How does a small binder hold a surface that is greasy in one place and strongly charged in the next? That is the problem posed by this site on a Bacteroides protein of the 4'-phosphopantetheinyl transferase family, enzymes that attach the phosphopantetheine arm to carrier proteins. Oily and aromatic side chains sit close to lysines on one side and to acids on another, so a binder has to bury grease and answer charges of both signs. The binder here is a nanobody, whose three variable loops (CDR1, CDR2 and CDR3) do most of the touching. Structures and binding effects alike are computed, not measured, and may be mistaken.

The target's sequence: MGRCAAHRALQTLQKEIVPILKGRDGEPIWPFDIVGSISHKDAIAVAAVGKKKRYKGIGVDIEDQTTILSKKEYSLFCTPKEMECIDKKKISPIDIFSRKEAIIKAYYTTYNKLYNWIDIDTINVSKGLNVTRMCTFKKENFIINLCCVEK

The nanobody that serves as the first baseline: QVQLQESGGGLVQPGGSLRLSCAASGDIRNINAMGWYRQAPGHQRELVAVKNTGDFIYYTESVKGRFTISRDNARKMVYLQMNSLKPEDTAVYYCNAARLRYTNGRLESIDYWGQGTQVTVSS

In silico complex, binder last:
């Protein structure tokens, strides 16, 4: 499932379809000049890839946007500003979670460090971060967040 | 596993103060939040205050301005300073620690509880 999405993304970059191996932490191992990320939820998978000459890291996450999280649950991973945005209904808790997952994956490749959810502030991204680009896509009941760290 | 031990409960007059303490031990590195719940006879356990590791703090409405939660990470302690106590604050107070786990596409909250400490406010 994830491998099919990865092969389709590589075809977009006119790369040969090769096996995508797994690394020590379960991460996909991409061709030499490629960075990328895979995510899946239920029966759907997404992949994002880019050239290393342009990107230091890429992370993608897919979640079911109908997922209900209680205040107790999302208070465990949200900053105070994120809690305020949820209370004002500016963003859903599952969207914030998905953004954090995408950022963590991109930062793993970029910095060789596995961040925790609470380490990521999706509202105030100016705290010393490299150029980071976030894109959000919605398809049916799914929300997809893509994080790219550019060179 | 996480073990929690409360202390500091007791009997006080209305308007008095108490400070509850909770010592945490075991595998506490992955705890996302700590807090205090209370249960009066004939009532369900209710949240009083919680503080996560990202500095979010919540107080139930009936204690706002009177209670203060704080955490000493070096000593692995959480405290509840209770001021201006009222008879309706009478309850067993429980320390809680919560850990969030994400596996197989699902978020799960795992809670650890202390054994409780009695607070009695008598008029």
């Amino acid at each position: 499932m994830g491998r099919c999405a990865a092969h389709r993304a590589l075809q977009t970059l006119q790369k040969e379809i090769v096996p995508i191996l797994k690394g020590r932490d379960g991460e996909p191992i991409w061709p030499f000049d490629i960075v990328g990320s895979i995510s899946h939820k239920d029966a759907i998978a997404v992949a994002a890839v880019g050239k290393k000459k342009r990107y230091k890291g890429i992370g993608v996450d897919i979640e079911d946007q109908t997922t209900i999280l209680s205040k107790k649950e999302y208070s465990l991973f949200c900053t105070p500003k994120e809690m305020e945005c949820i209370d004002k209904k500016k963003i859903s808790p599952i969207d914030i979670f998905s953004r954090k997952e995408a950022i963590i994956k991109a930062y793993y490749t970029t910095y060789n460090k596995l961040y925790n959810w609470i380490d990521i502030d999706t509202i105030n991204v100016s705290k010393g971060l490299n150029v980071t680009r976030m894109c959000t896509f919605k398809k049916e009941n799914f929300i997809i967040n893509l994080c790219c760290v550019e060179k | 596993q996480v073990q929690l031990q409360e202390s500091g409960g007791g009997l006080v007059q209305p308007g008095g103060s108490l400070r509850l303490s909770c010592a945490a031990s075991g595998d506490i590195r992955n705890i996302n939040a700590m807090g205090w719940y209370r249960q009066a006879p004939g009532h369900q356990r209710e949240l009083v205050a919680v503080k996560n590791t990202g500095d979010f703090i919540y107080y139930t409405e009936s204690v706002k301005g009177r209670f203060t939660i704080s955490r000493d990470n070096a000593r692995k302690m959480v405290y509840l300073q209770m001021n201006s106590l009222k008879p309706e604050d009478t309850a067993v107070y429980y320390c809680n620690a919560a850990r969030l786990r994400y596996t197989n596409g699902r978020l799960e909250s795992i809670d650890y509880w202390g054994q409780g400490t009695q607070v009695t406010v008598s008029s």

How does that baseline sit on the target? Residues are counted straight along each chain, not by an antibody scheme. In the model, CDR3 supplies Leu100 against the target's Leu76, Phe77 and Trp117, Tyr102 near its Glu63, Phe97, Glu101 and Trp117, and Asp111 in a salt bridge with its Lys72. The backbone of binder Gly105 hydrogen-bonds to target Lys41. From CDR2, Asn52 hydrogen-bonds to the target's backbone at Ser75 and Cys78, while Phe56 lies over Ser75, Pro80 and Met83. Each round edits the best design so far.

We need a binder at least as good as the baseline. Does the p.Tyr58Trp variant clear that bar? Yes, it is predicted to match it, though the baseline stays as it is. In CDR2, Tyr58 only grazes the target's Lys71, and Trp58 does no more. Swapping one large aromatic for another probably offers that lysine's charge nothing new.

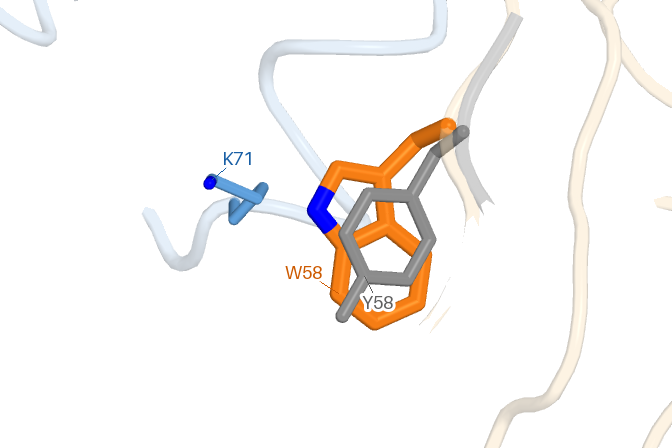
p.Tyr58Trp beside the target's Lys71, with the old side chain in gray, the new one in orange and the target's residue in blue. Only one of the repeated predictions is pictured each time, with dashes for its possible hydrogen bonds; the text counts only contacts that most of the models share.

What is the binding consequence, of p.Asp55Glu in CDR2 together with p.Asp111Asn in CDR3? Decline, by prediction, and a large one; the baseline stands. Asp55 has only a light touch on the target's Pro80, whereas Asp111 forms a salt bridge with its Lys72. The variant cannot be placed reliably. Asparagine has no charge to pair with lysine, which may explain much of the loss, but the two edits are not separated.

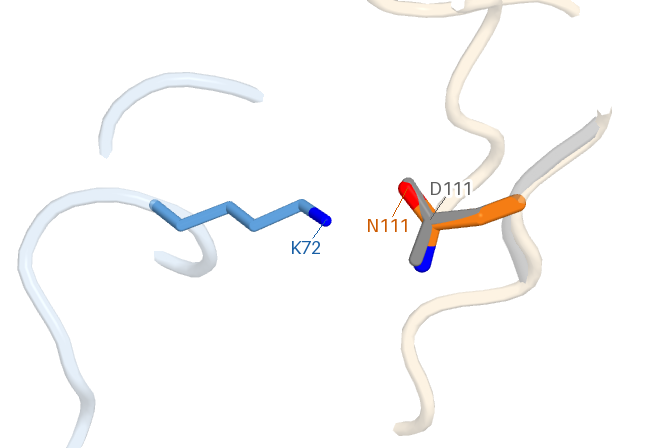
p.Asp111Asn laid onto the earlier design's pose, near the target's Lys72.

Is the interaction with the target likely to be reinforced by p.Tyr102Thr? No, it is likely to be badly undermined, so the edit is dropped. Tyr102, in CDR3, hydrogen-bonds to the target's Glu63 and lies against its Phe97, Glu101 and Trp117. No trustworthy pose emerges for Thr102. Threonine is much smaller and has no ring, so it probably cannot cover the same ground.

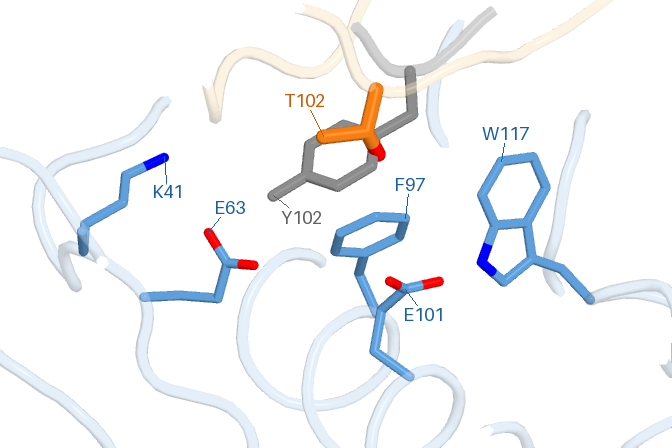
p.Tyr102Thr among the target's Lys41, Glu63, Phe97, Glu101 and Trp117.

Does a variant carrying p.Gly54Trp in CDR2 and p.Arg99His in CDR3 hold its own against the baseline? No, it is predicted to fall short, and the baseline is kept. Gly54 brushes the target's Thr79, Pro80 and Ile118; Arg99 brushes its Leu76. Neither replacement gets a dependable placement. Tryptophan's bulk may be hard to fit where glycine sat, but the histidine could also contribute.

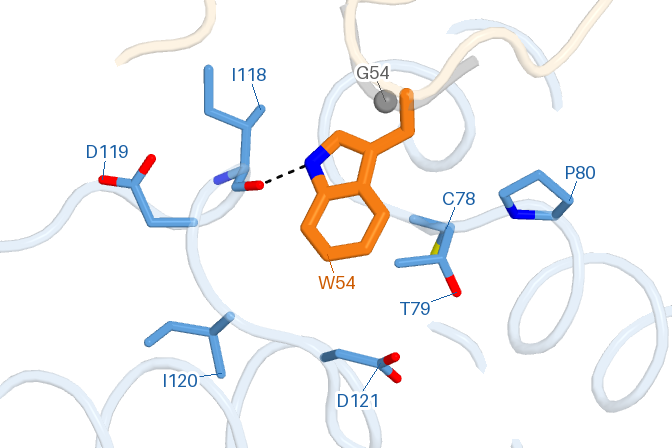
p.Gly54Trp near the target's Cys78, Thr79, Pro80, Ile118, Asp119, Ile120 and Asp121.

And p.Leu100Asp in CDR3: what verdict describes its effect on binding? Decline, again predicted to be large, and the edit is not carried forward. Leu100 nestles against the target's Leu76, Phe77 and Trp117. The model finds no settled position for Asp100. A charged side chain is poorly suited to such oily surroundings, which is the likely reason.

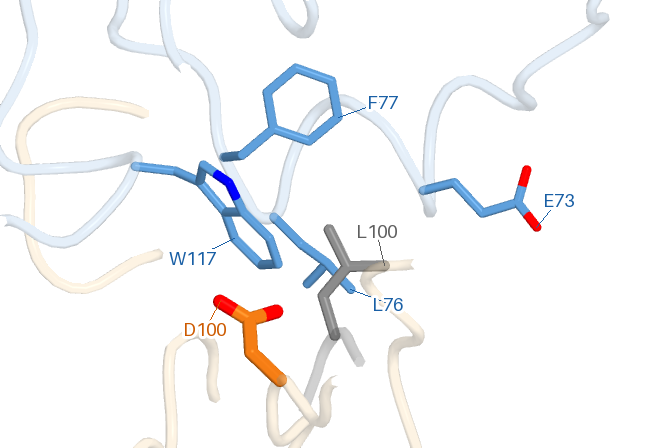
p.Leu100Asp laid onto the earlier design's pose, near the target's Glu73, Leu76, Phe77 and Trp117.

Are p.Gly54Tyr in CDR2 and p.Ser109Arg in CDR3, made together, likely to reinforce the interaction? No, they likely undermine it severely, and the baseline is unchanged. Gly54 makes slight contact with the target's Thr79, Pro80 and Ile118, and Ser109 with its Lys72, Glu73 and Leu76. The new contacts remain unresolved. Tyrosine's size and the arginine's like charge near Lys72 are both plausible culprits; this pairing cannot tell them apart.

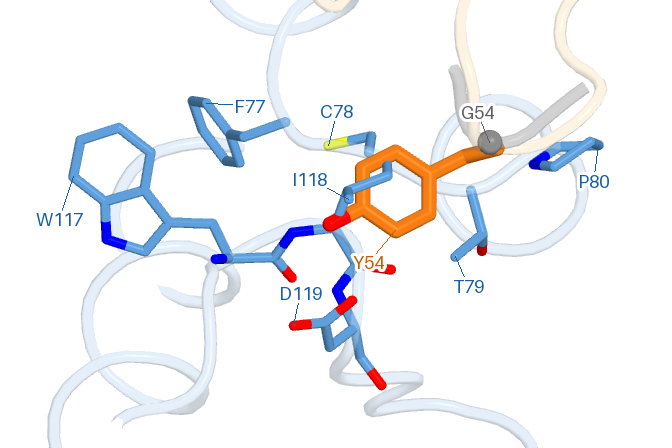
p.Gly54Tyr laid onto the earlier design's pose, near the target's Phe77, Cys78, Thr79, Pro80, Trp117, Ile118 and Asp119.

Back at CDR2 position 58, does p.Tyr58Asp do at least as well as the baseline? Yes, and it is predicted to surpass it by a wide margin, becoming the new baseline. Where Tyr58 merely skims the target's Lys71, Asp58 forms a salt bridge with it. Opposite charges probably account for the gain, which fits the tryptophan at this position changing little.

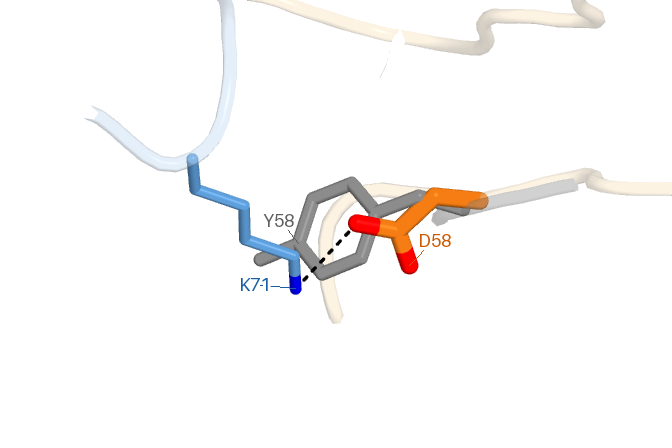
p.Tyr58Asp facing the target's Lys71.

How would one word sum up p.Tyr102Arg combined with p.Asp111Asn, both in CDR3? Decline, a large one in the predictions, so neither edit is kept. Tyr102 has its hydrogen bond to the target's Glu63 and its contacts with Phe97 and Trp117; Asp111 has its salt bridge to Lys72. The model is unsure where the replacements go. Losing the negative charge opposite Lys72 may matter, but that leaves open how Arg102 would fare alone.

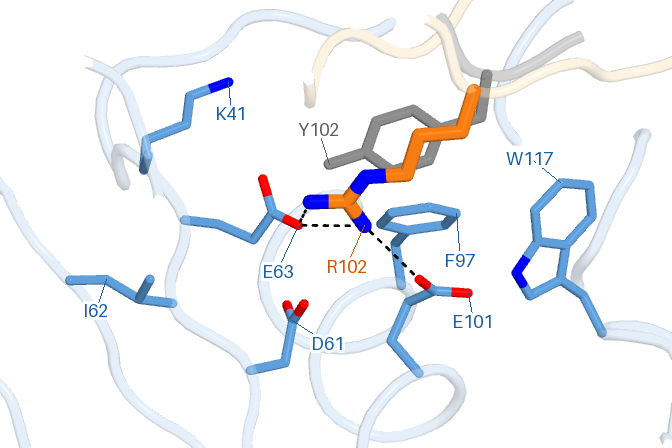
p.Tyr102Arg near the target's Lys41, Asp61, Ile62, Glu63, Phe97, Glu101 and Trp117.

Is binding likely to be strengthened by p.Phe56Trp in CDR2 with p.Ser109Val in CDR3? Yes, it is likely reinforced, by a clear margin, and this design becomes the baseline. Trp56 keeps Phe56's contacts with the target's Ser75, Pro80 and Met83 and adds Lys71. Val109 turns Ser109's glancing contact into firmer packing on Glu73 and Leu76, while binder Asp55 loses its contact with Pro80. More nonpolar surface probably helps, though the share of each edit is unknown.

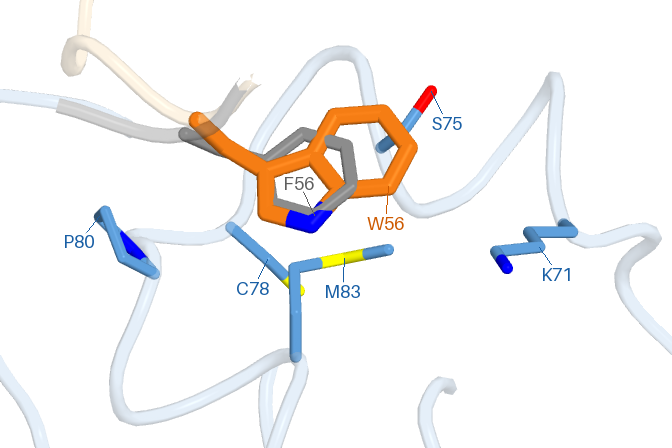
p.Phe56Trp over the target's Lys71, Ser75, Cys78, Pro80 and Met83.

Can p.Asn52Met, in CDR2, equal the baseline? No, it is predicted to fall far short, and the baseline remains. Asn52's side chain hydrogen-bonds to the target's backbone at Ser75 and Cys78. Met52 has no reliable pose. Methionine's side chain is a poor substitute for asparagine's in hydrogen bonding, so those links are probably lost.

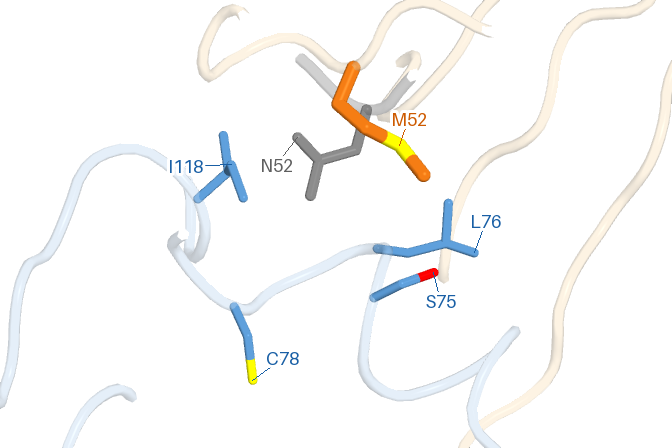
p.Asn52Met near the target's Ser75, Leu76, Cys78 and Ile118.

If the same residue is changed by p.Asn52Arg instead, what is the verdict? Decline, also large by prediction, and the edit is set aside. Arg52 still hydrogen-bonds to the target's backbone at Ser75 and leans on that residue, but the bond at Cys78 is gone. Elsewhere, the binder's Asn32 loses Leu76, Tyr37 loses its hydrogen bond to Lys72, and Trp56 exchanges Lys71 for Ile118, while Leu107 gains Phe77. The larger, charged side chain probably disturbs its surroundings.

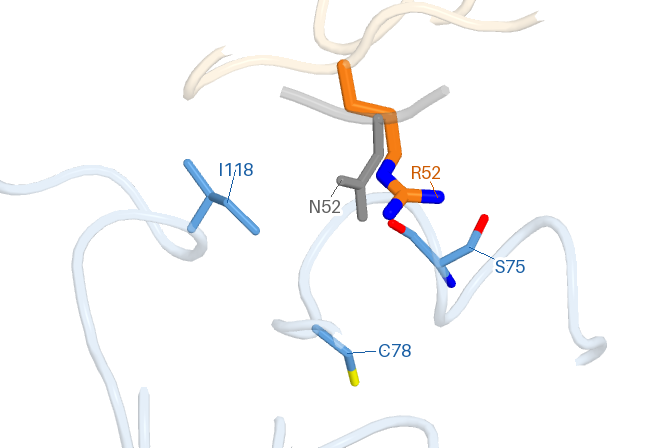
p.Asn52Arg near the target's Ser75, Cys78 and Ile118.

Do p.Asn32Leu in CDR1 and p.Tyr102Ile in CDR3 make a tighter hold likely? No, the hold is likely much weakened, and the baseline stays. Asn32 rests on the target's Leu76; Tyr102 bonds to its Glu63 and covers Phe97, Glu101 and Trp117. The model does not settle on a pose for either newcomer. Isoleucine cannot hydrogen-bond to Glu63 through its side chain, a likely cost, but the leucine's part is unclear.

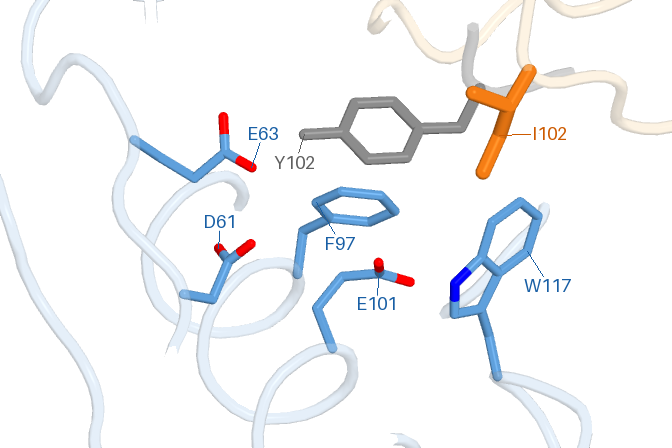
p.Tyr102Ile laid onto the earlier design's pose, near the target's Asp61, Glu63, Phe97, Glu101 and Trp117.

Would a design with p.Leu107Val and p.Asp111Phe, both in CDR3, be as good as the baseline? No, the prediction puts it far below, and neither edit is adopted. Leu107 fits against the target's Leu69 and Phe97, and Asp111 pairs with its Lys72. The altered contacts cannot be modelled with confidence. Phenylalanine removes the charge that answers Lys72, a probable loss; the effect of the slightly smaller valine cannot be singled out.

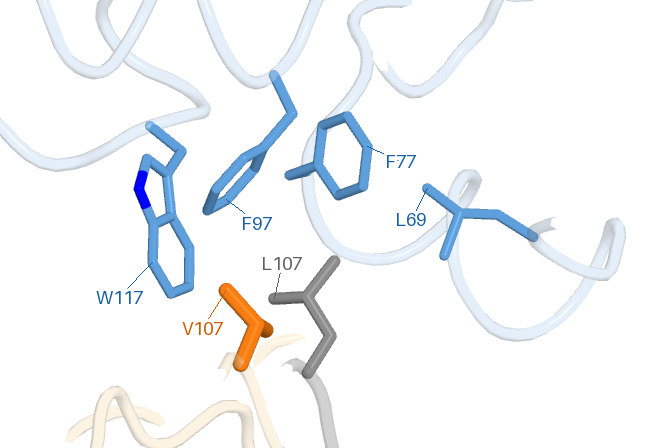
p.Leu107Val laid onto the earlier design's pose, near the target's Leu69, Phe77, Phe97 and Trp117.

Which word fits p.Gly54Ala in CDR2 joined with p.Tyr102Lys in CDR3? Improvement, a clear one as predicted, and the pair enters the baseline. Ala54 now sits snugly on the target's Thr79 and Ile118, where Gly54 had only light contact. Lys102 keeps Phe97 and Trp117 and forms salt bridges with Glu63 and Glu101. The binder's Asn32 also gains a hydrogen bond to Asn116, and its Asn52 reaches Ile118. Positive charge between two acids is a likely benefit, but the alanine may share the credit.

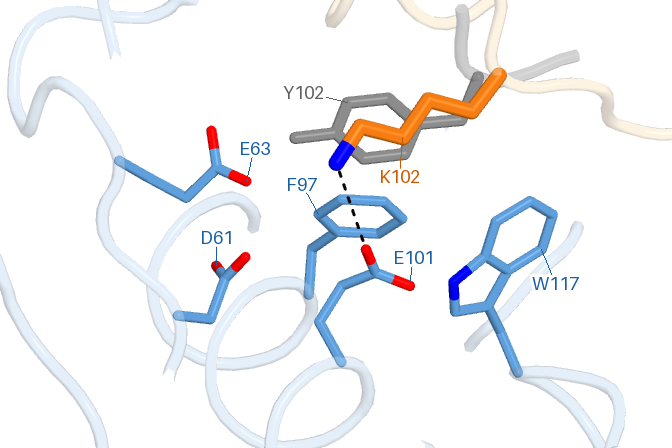
p.Tyr102Lys among the target's Asp61, Glu63, Phe97, Glu101 and Trp117.

Is the interaction likely to be reinforced by p.Asn96Glu and p.Val109Asn, both in CDR3? No, it is likely left about as it is, so the baseline does not change. Glu96 forms a salt bridge with the target's Lys72, which Asn96 only skirted, and the binder's Asn32 picks up Ile118. Asn109, however, keeps only faint contact with Lys72, Glu73 and Leu76, where Val109 packed well. The gain and the loss may offset each other.

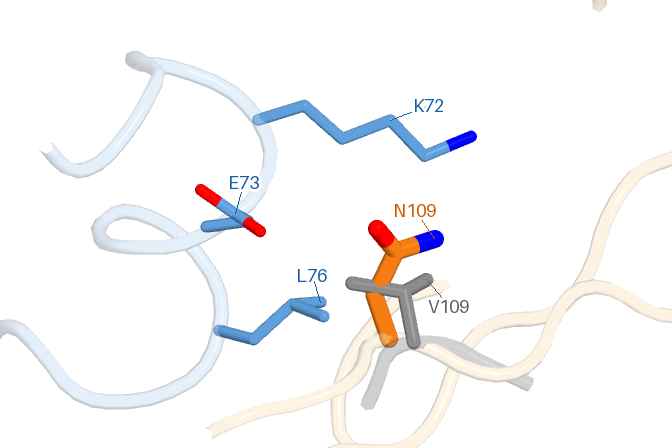
p.Val109Asn near the target's Lys72, Glu73 and Leu76.

Which design leads, then? It is the one carrying p.Gly54Ala, p.Phe56Trp, p.Tyr58Asp, p.Tyr102Lys and p.Ser109Val, predicted to bind far better than the starting nanobody.

Its sequence: QVQLQESGGGLVQPGGSLRLSCAASGDIRNINAMGWYRQAPGHQRELVAVKNTADWIDYTESVKGRFTISRDNARKMVYLQMNSLKPEDTAVYYCNAARLRKTNGRLEVIDYWGQGTQVTVSS

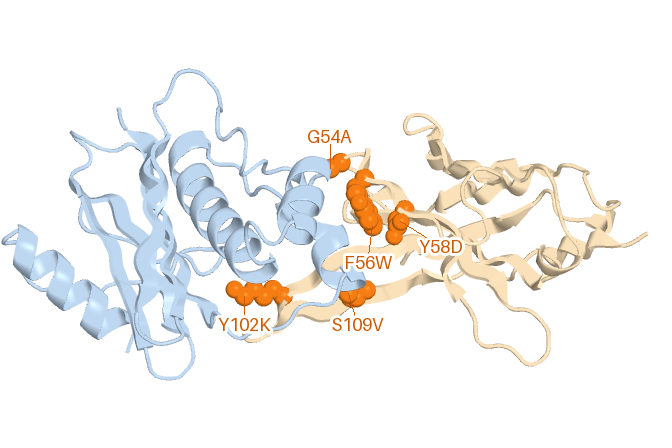
The whole final complex, with the target in pale blue, the binder in pale orange and the side chains that differ from the start as orange spheres.

What does this target want from a binder? The predictions favor negative charge opposite its lysines: Asp58 for Lys71, the clearest single gain, and Asp111 for Lys72, although every change at 111 came with another edit. They favor a side chain at 102 that can answer Glu63 and Glu101 while covering Phe97 and Trp117. Lysine does this in the leading design, threonine alone does poorly, and arginine and isoleucine were tried only in company.

Position 100 needs an oily side chain, such as leucine, against Leu76, Phe77 and Trp117, and an acid there is best avoided. Asn52 is worth keeping for its bonds to the target's backbone, since neither methionine nor arginine replaces it well. A broad aromatic at 56 and a compact nonpolar residue at 109 look helpful, though they arrived together. At 54, small seems safer than bulky, again with the doubt that comes from paired edits.